The target is a nucleotidyltransferase domain-containing protein from an unclassified Butyrivibrio.

Target sequence: MCKVVDVTIRNRNVRVADIKRKYLDNIVASAEECKYIDKVVLFGSSIEDRCTEESDIDIAVFGNQSKGKVLTSKQFMKFADELAEFDDFLQSYDILYFKTGKEDNSAIMAEINKGEVLYVRE

Starting nanobody: EVQLVESGGGLVQPGGSLTLSCAASGFTASETFNAWYRQAPGKKRELVAAIDDDGEADYMDSVKGRFTISRDNAKNSVYLQMNSLRAEDTAVYYCARLRLYSLNPDSWGQGTLVTVSS

Backbone model:
Amino acid sequence: MCKVVDVTIRNRNVRVADIKRKYLDNIVASAEECKYIDKVVLFGSSIEDRCTEESDIDIAVFGNQSKGKVLTSKQFMKFADELAEFDDFLQSYDILYFKTGKEDNSAIMAEINKGEVLYVRE
Amino acid sequence: EVQLVESGGGLVQPGGSLTLSCAASGFTASETFNAWYRQAPGKKRELVAAIDDDGEADYMDSVKGRFTISRDNAKNSVYLQMNSLRAEDTAVYYCARLRLYSLNPDSWGQGTLVTVSS
């Protein structure tokens, strides 16, 4: 069992498993640099006391381009690379992508809606 | 059972053309993202092209204008038309399926070798 703590990231108060808090600044900084990204939401075990050192960090990325454009984008590749490289590839991420403004009623979106917003583009 | 089977690879001279085919079974290709990846000897497997569930295609800069991805929904098949081939295009080419929201493939074919050589 790990502790769930409240931390402040870029003037947002977010809940996170204490063992994962060190990754949040890098996620936000990398998202700020990628023009395709409008919002990032942290969800899954990273916001729950069931989180372990081996848990993936689950994030939902909302962006202004189609998934195909994002997949072929050097700018988005840089975002993903910066996340992986931060802790020398010791922390794995599960990154989901959604187009901003597209309605989604999936079960996974219901999980994401319970998550913590890390970043919103102004 | 999800299966992806590539065919159409071979030896071709620089400037030549090849068409790769990927027969999909166990799922409906038009309901997923489909992609072609390639792996040159000693290199990481890299994305080449993707086609979404609406039929919209996207390409890596290294192949844009030379390669075309397409899907035939009636045959449940995905294609890669490769024109103006270069030595650097030599690789094993893999067909892949991606889950709708994920950025990583969950299914791969066995690969088909493309060799571009004089």

All structures and binding effects described here were predicted by computation, and none were measured.

The first design carried F33Y in the nanobody's CDR1 and scored below the starting sequence, which served as the template. Both rings rested against the target's Lys67, so the contacts did not explain the cost of the added hydroxyl.

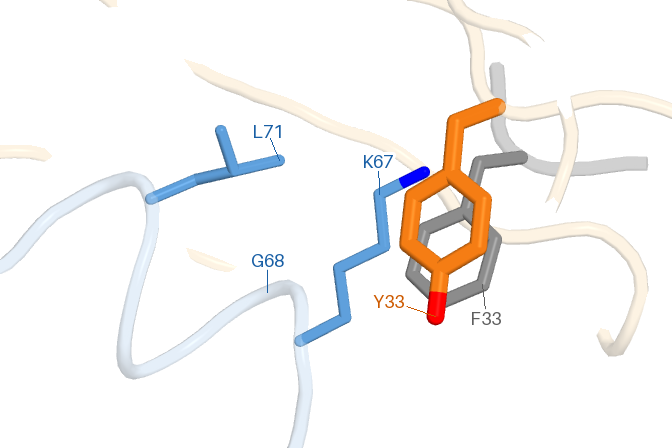
F33Y, with the old side chain in gray, the new one in orange, and target residues Lys67, Gly68 and Leu71 in blue. Only one of the repeated predictions is pictured each time, with dashes for its possible hydrogen bonds; the discussion ignores those that don't recur across predictions.

Y59N, in CDR2, was disfavored by the calculation. Tyrosine and asparagine each only grazed the target's Thr72, which suggests that the ring mattered more to the nanobody's own structure than to the interface.

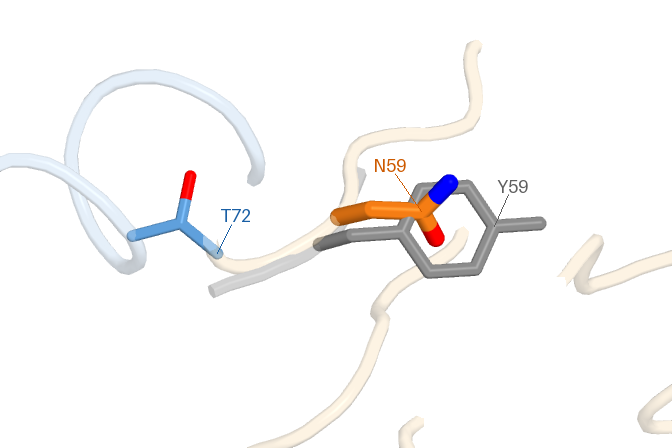
Y59N beside the target's Thr72.

Y59T, at the same position, came out behind in the prediction. Threonine also just brushed the target's Thr72, but its neighbors rearranged. Binder Glu56 and Asp58 gained hydrogen bonds to target Ser66 and Thr72, and binder Asp61 formed a salt bridge with target Lys74. Meanwhile, binder Asp58, Ser102 and Leu103 lost their respective contacts with target Gly68, Lys67 and Ile95, possibly outweighing those gains.

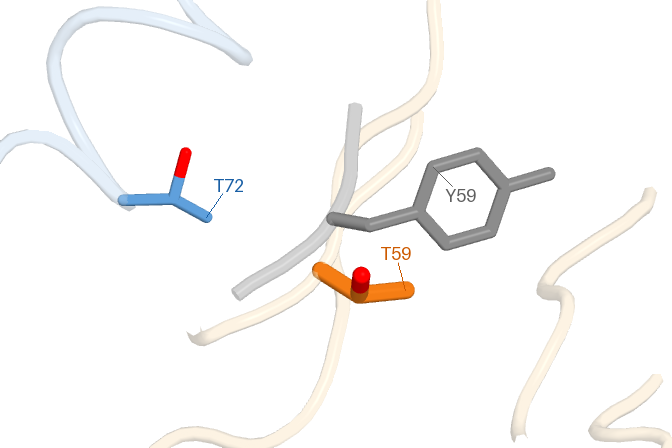
Y59T beside the target's Thr72.

Pairing D58E in CDR2 with L98R in CDR3 gave a far poorer predicted binder. In the template, Asp58 lay against the target's Gly68, and Leu98 skimmed the target's Lys67 and Leu71. The variant could not be placed reliably. An arginine near a lysine and a hydrophobic leucine is a plausible mismatch, but neither mutation was tested alone.

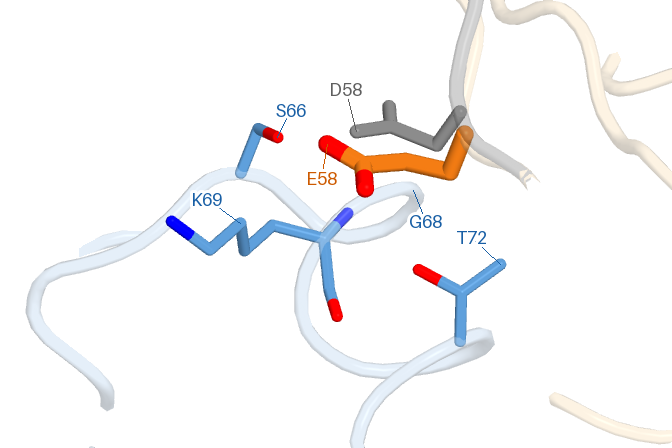
D58E overlaid on the template's pose, with target Ser66, Gly68, Lys69 and Thr72.

R99Y with Y101P, both in CDR3, was strongly disfavored, and no dependable binding mode emerged. The template's Arg99 had made a backbone hydrogen bond to target Lys67. Its Tyr101 had nestled among target Leu96, Phe98, Asp104 and Ile108, hydrogen bonding to Asp104 and pairing backbone to backbone with Tyr97 in a target strand. Proline has neither an aromatic ring nor a backbone NH, making it the likelier culprit.

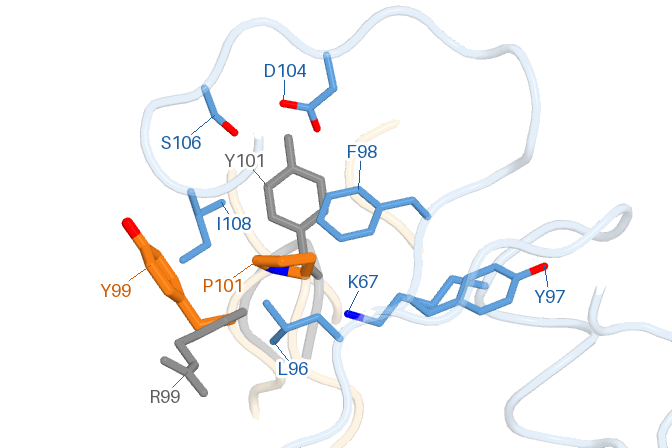
R99Y and Y101P with target Lys67, Tyr97, Phe98 and Asp104.

D58T was predicted to be deleterious. Threonine stayed against the target's Gly68 and even added a hydrogen bond to its backbone. The contacts therefore offered no explanation, a reminder that an extra bond need not improve a design.

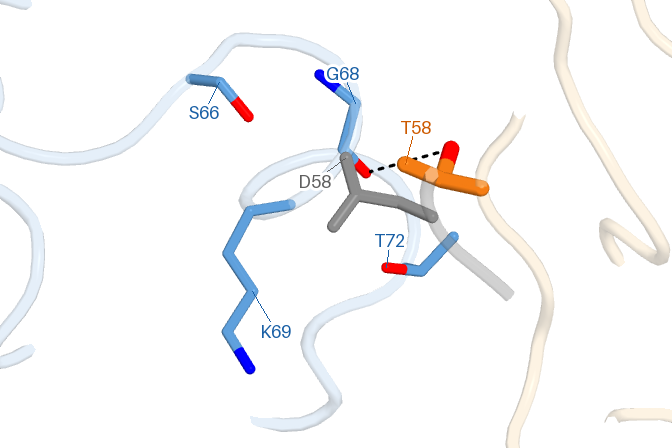
D58T near target Ser66, Gly68, Lys69 and Thr72.

The combination of D58L and Y59S scored below the template. Leucine touched both Gly68 and Lys69 of the target, serine made no lasting contact, and binder Asn104 picked up a hydrogen bond to the backbone of target Ile95. The earlier designs suggest that giving up either Asp58 or Tyr59 could have cost the binder.

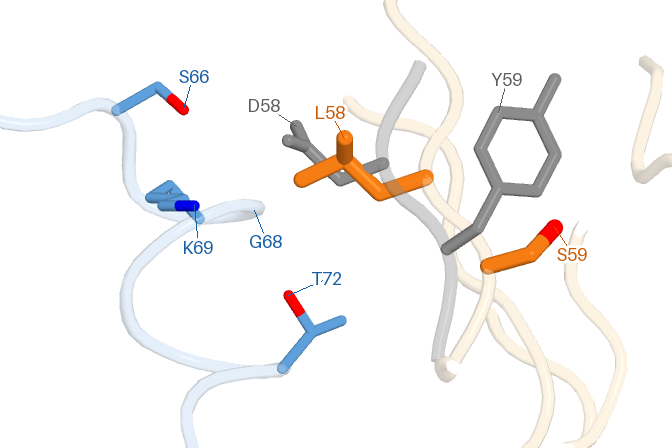
D58L and Y59S near target Gly68, Lys69 and Thr72.

F33S together with Y101M came out far behind, leaving the nanobody's placement uncertain. This design removed the aromatic ring that met target Lys67 and the one that met target Leu96, Phe98 and Ile108. Losing both broad packing surfaces may have been too much, though their shares could not be separated.

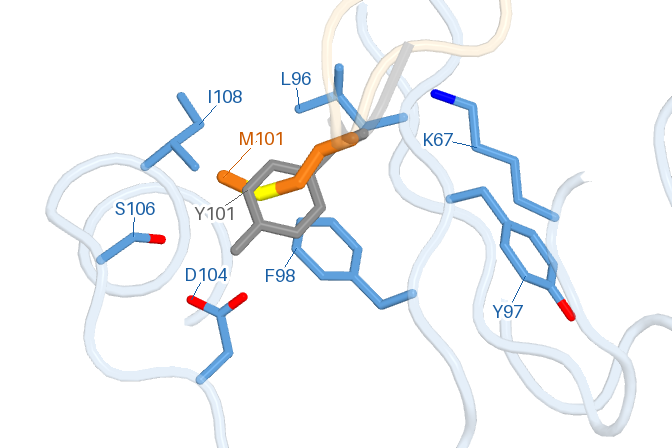
Y101M with target Leu96, Tyr97, Phe98 and Ile108.

L98V plus Y101L was predicted to be highly deleterious, and the model settled on no trustworthy complex. Valine shortened a side chain that had only just reached the target, while leucine gave up tyrosine's flat ring and hydroxyl. Keeping both positions hydrophobic was apparently not enough.

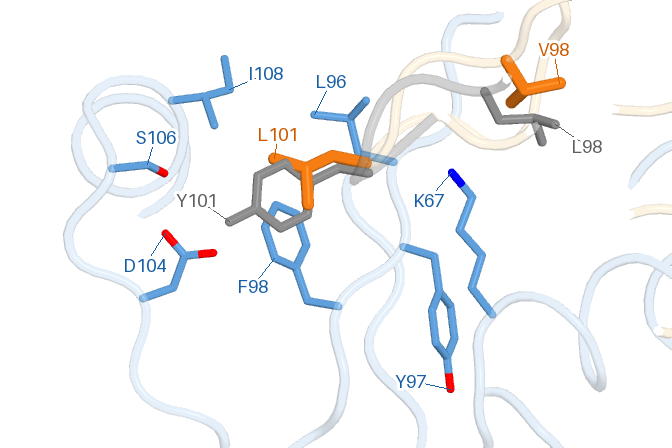
L98V and Y101L with target Lys67, Leu96, Phe98 and Asp104.

The single CDR3 mutation L103K scored far below the template. The binder's Leu103 had occupied a largely hydrophobic patch formed by the target's helical Lys67, Leu71 and Phe76 and its strand residues Ile95 and Tyr97. With lysine there was no convincing pose, probably because burying a charge in that patch, beside another lysine, is expensive.

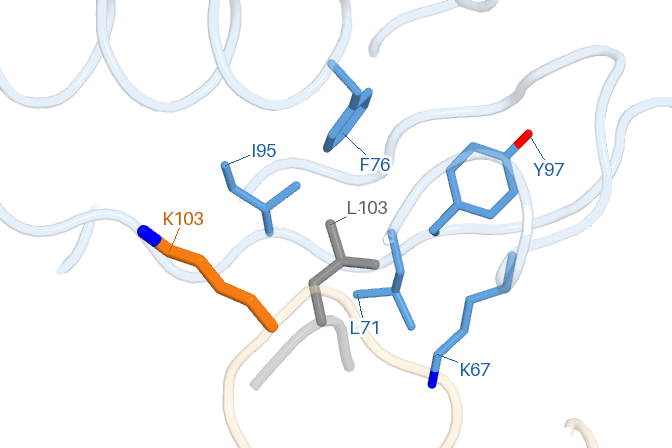
L103K overlaid on the template's pose, among target Lys67, Leu71, Phe76, Ile95 and Tyr97.

Y101F was predicted to be neutral, so the starting sequence remained the template. Phenylalanine kept the backbone pairing with target Tyr97 and the packing against Phe98, Asp104 and Ile108. It lost the contact with target Leu96 and the hydrogen bond to Asp104, implying that the hydroxyl contributed little.

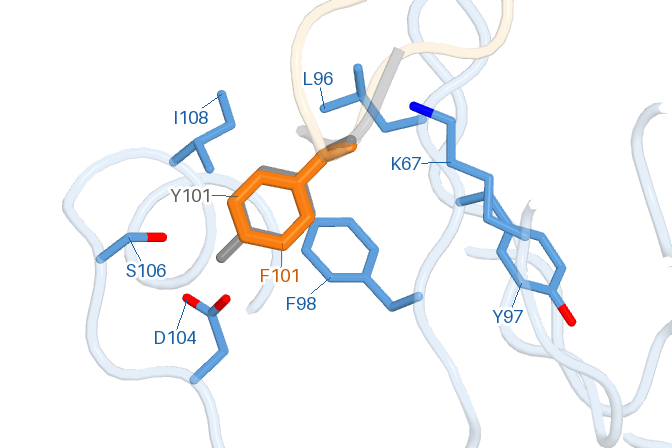
Y101F with target Leu96, Tyr97, Phe98, Asp104 and Ile108.

R99E was favored by the calculation and became the new template. Glutamate made the same backbone hydrogen bond to target Lys67 as arginine had, so direct contacts did not account for the gain. One possibility is that a negative charge better suits a target surface carrying Lys67, Lys69 and Lys74.

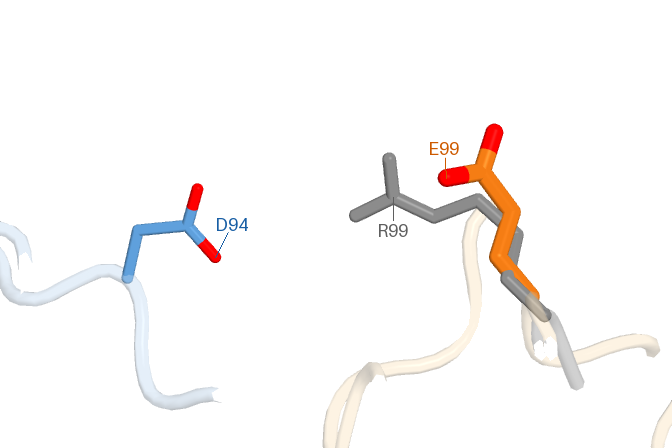
R99E with the target's Asp94.

On that background, L103I came out ahead in the prediction and was carried forward. Isoleucine held on to target Leu71, Phe76 and Ile95, let go of Lys67 and Tyr97, and added a backbone-to-backbone hydrogen bond with Ile95. Beta-branched residues favor extended backbones, which may have helped this pairing. Elsewhere, binder Lys44 gained a salt bridge with target Asp81, binder Asp58 bonded to the backbone of target Lys69, and binder Met60 lost touch with target Thr72.

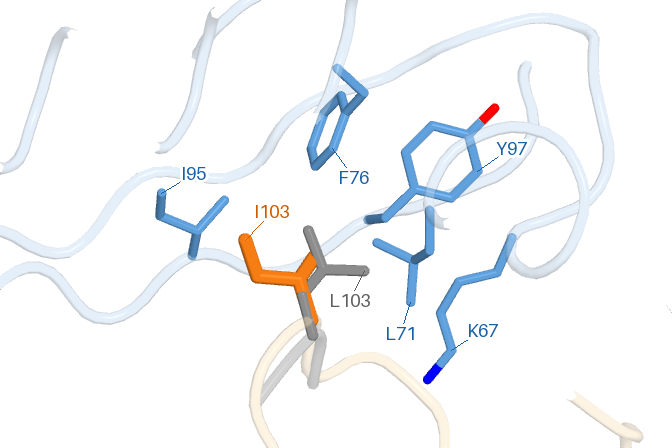
L103I among target Lys67, Leu71, Phe76, Ile95 and Tyr97.

N104F, next along CDR3, scored level with the template and was not kept. The asparagine had no persistent partner, whereas phenylalanine leaned on the target's Ile95. That extra hydrophobic contact brought no clear predicted benefit.

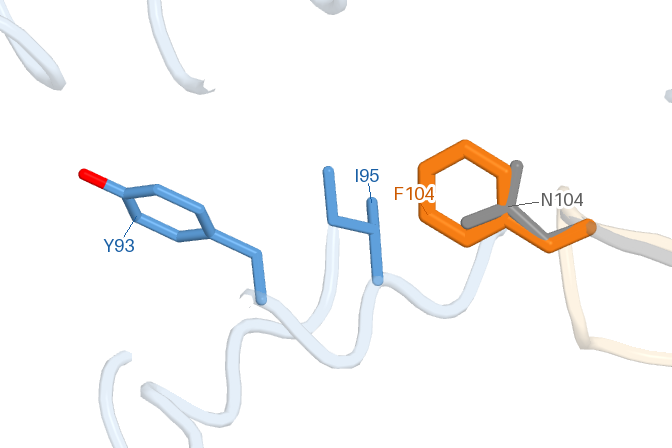
N104F beside target Tyr93 and Ile95.

L98F combined with I103M gave a better predicted binder, which became the template. Phenylalanine packed against target Leu71, which leucine had only grazed. Methionine retained isoleucine's contacts, including the backbone bond, and also reached target Lys67, Val70 and Tyr97. The larger or longer side chains plausibly filled the hydrophobic patch more completely, though neither can be credited alone. Binder Met60 also gained packing with target Thr72 and Met77, as did binder Tyr101 with target Asp104. The binder's Lys44 salt bridge disappeared, along with its Asp58 packing against target Lys69.

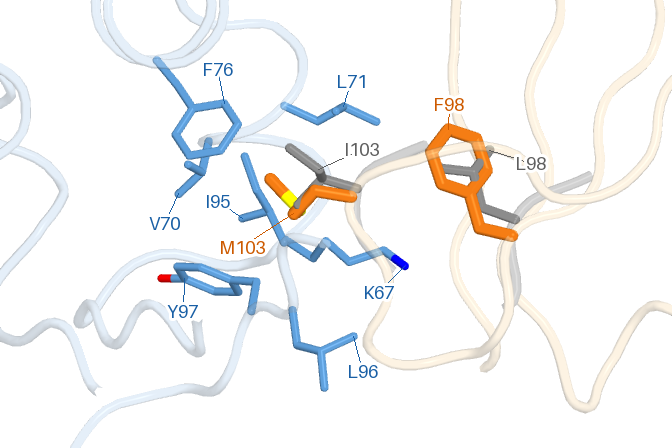
L98F and I103M with target Lys67, Val70, Leu71, Phe76, Ile95 and Tyr97.

Y101R was neither favored nor disfavored, and tyrosine stayed. Arginine preserved the backbone pairing with target Tyr97 and the contact with Phe98, and it formed a salt bridge with target Asp104. That attraction may have offset the packing lost against the target's Leu96 and Ile108.

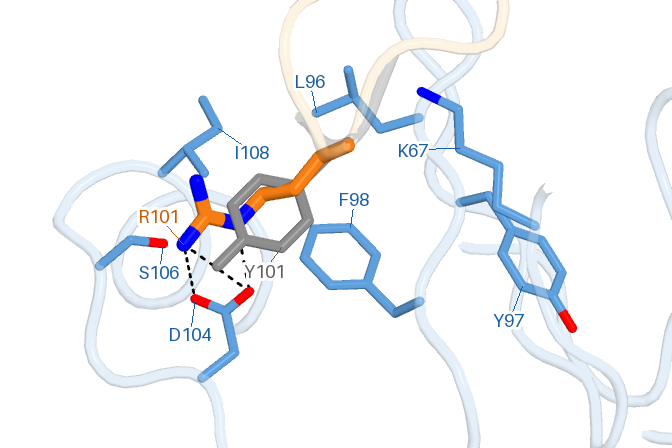
Y101R with target Tyr97, Phe98 and Asp104.

Y101D with S102W scored below the template. Aspartate still met target Tyr97 and Phe98, but it packed less widely and brought a negative charge close to target Asp104. Tryptophan kept serine's backbone bond to target Lys67 and added packing with Asp94 and Leu96. Farther off, the binder regained its Lys44 salt bridge and set Asp58 against target Thr72, but lost a hydrogen bond from its Glu56 to target Ser66. Charge repulsion is a reasonable explanation, although the tryptophan may have contributed.

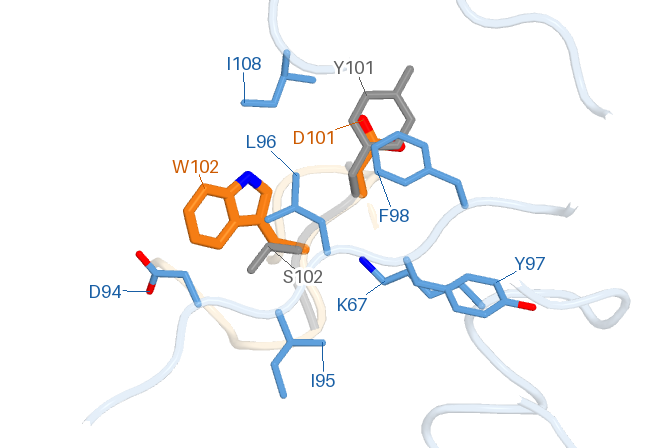
Y101D and S102W with target Lys67, Asp94, Leu96, Tyr97 and Phe98.

D58N alongside N104F came out about even and was set aside. The new asparagine remained against target Gly68 and also touched Thr72. At binder position 104, phenylalanine traded the template's hydrogen bond to the backbone of target Ile95 for packing against the same residue. Unless the mutations canceled out, the charge at binder position 58 was dispensable.

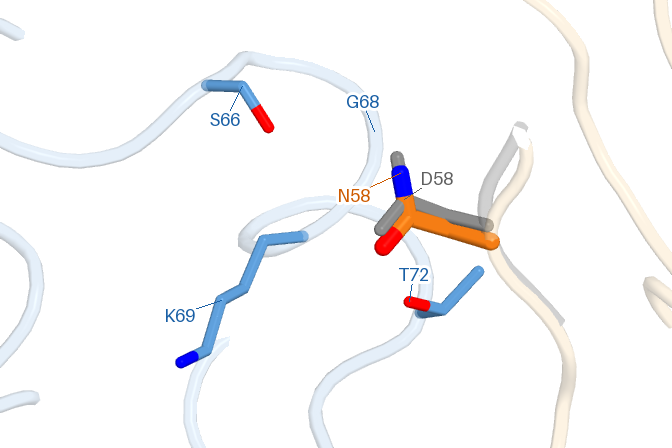
D58N near target Ser66, Gly68, Lys69 and Thr72.

Y101F, tried on the updated template, was again predicted to be neutral and was not adopted. Of tyrosine's contacts, only the backbone pairing with target Tyr97 and the packing against Phe98 remained. Arginine had preserved these too, suggesting that they were the core of this position's role.

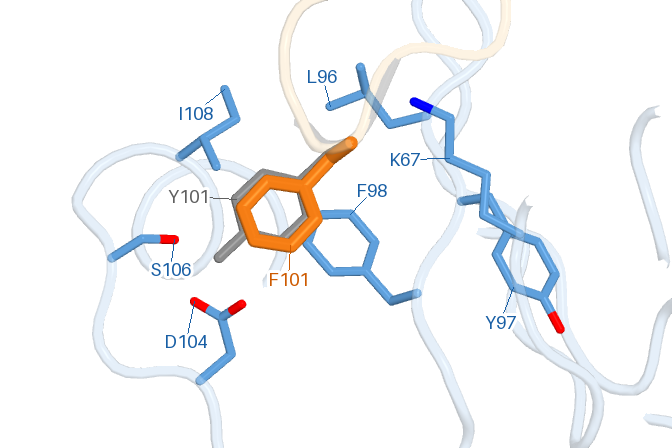
Y101F with target Leu96, Tyr97, Phe98 and Asp104.

The best design overall carried L98F, R99E and L103M, all in CDR3. It was a far better predicted binder than the starting nanobody, and its interface was modelled with confidence.

Final sequence: EVQLVESGGGLVQPGGSLTLSCAASGFTASETFNAWYRQAPGKKRELVAAIDDDGEADYMDSVKGRFTISRDNAKNSVYLQMNSLRAEDTAVYYCARFELYSMNPDSWGQGTLVTVSS

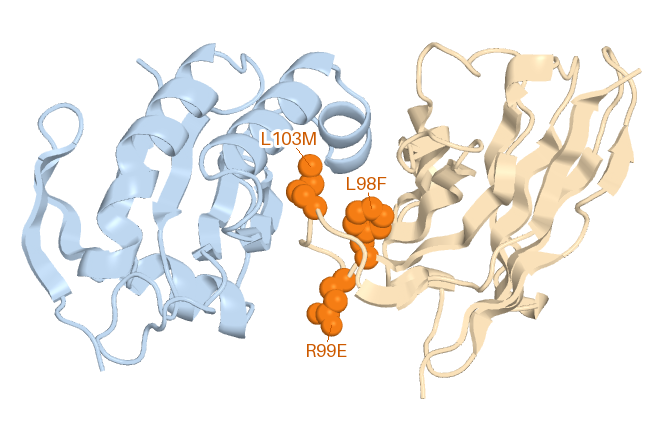
The final complex, with the target in pale blue, the binder in pale orange and the side chains that differ from the start as orange spheres.

Against this target, the predictions favor a CDR3 whose backbone pairs with the target strand at Ile95 and Tyr97, while binder residues 99, 100 and 102 make backbone hydrogen bonds to target Lys67. Binder position 103 calls for a hydrophobic side chain in the patch around target Leu71, Phe76 and Ile95, and methionine paired with Phe98 on the binder did best. Glutamate is preferred over arginine at binder position 99. Position 101 accepts tyrosine, phenylalanine or arginine, each able to offer a flat group to the target's Phe98.

Outside CDR3, the predictions support keeping the binder's Phe33, Tyr59 and Asp58, with asparagine a possible substitute for the last. Its framework residues Leu47 and Met60, never mutated, cover target Leu71, Thr72 and Met77. The clearest thing to avoid is lysine at binder position 103. Arginine at 98 and proline, aspartate, leucine or methionine at 101 also look risky, although each was seen only alongside another mutation.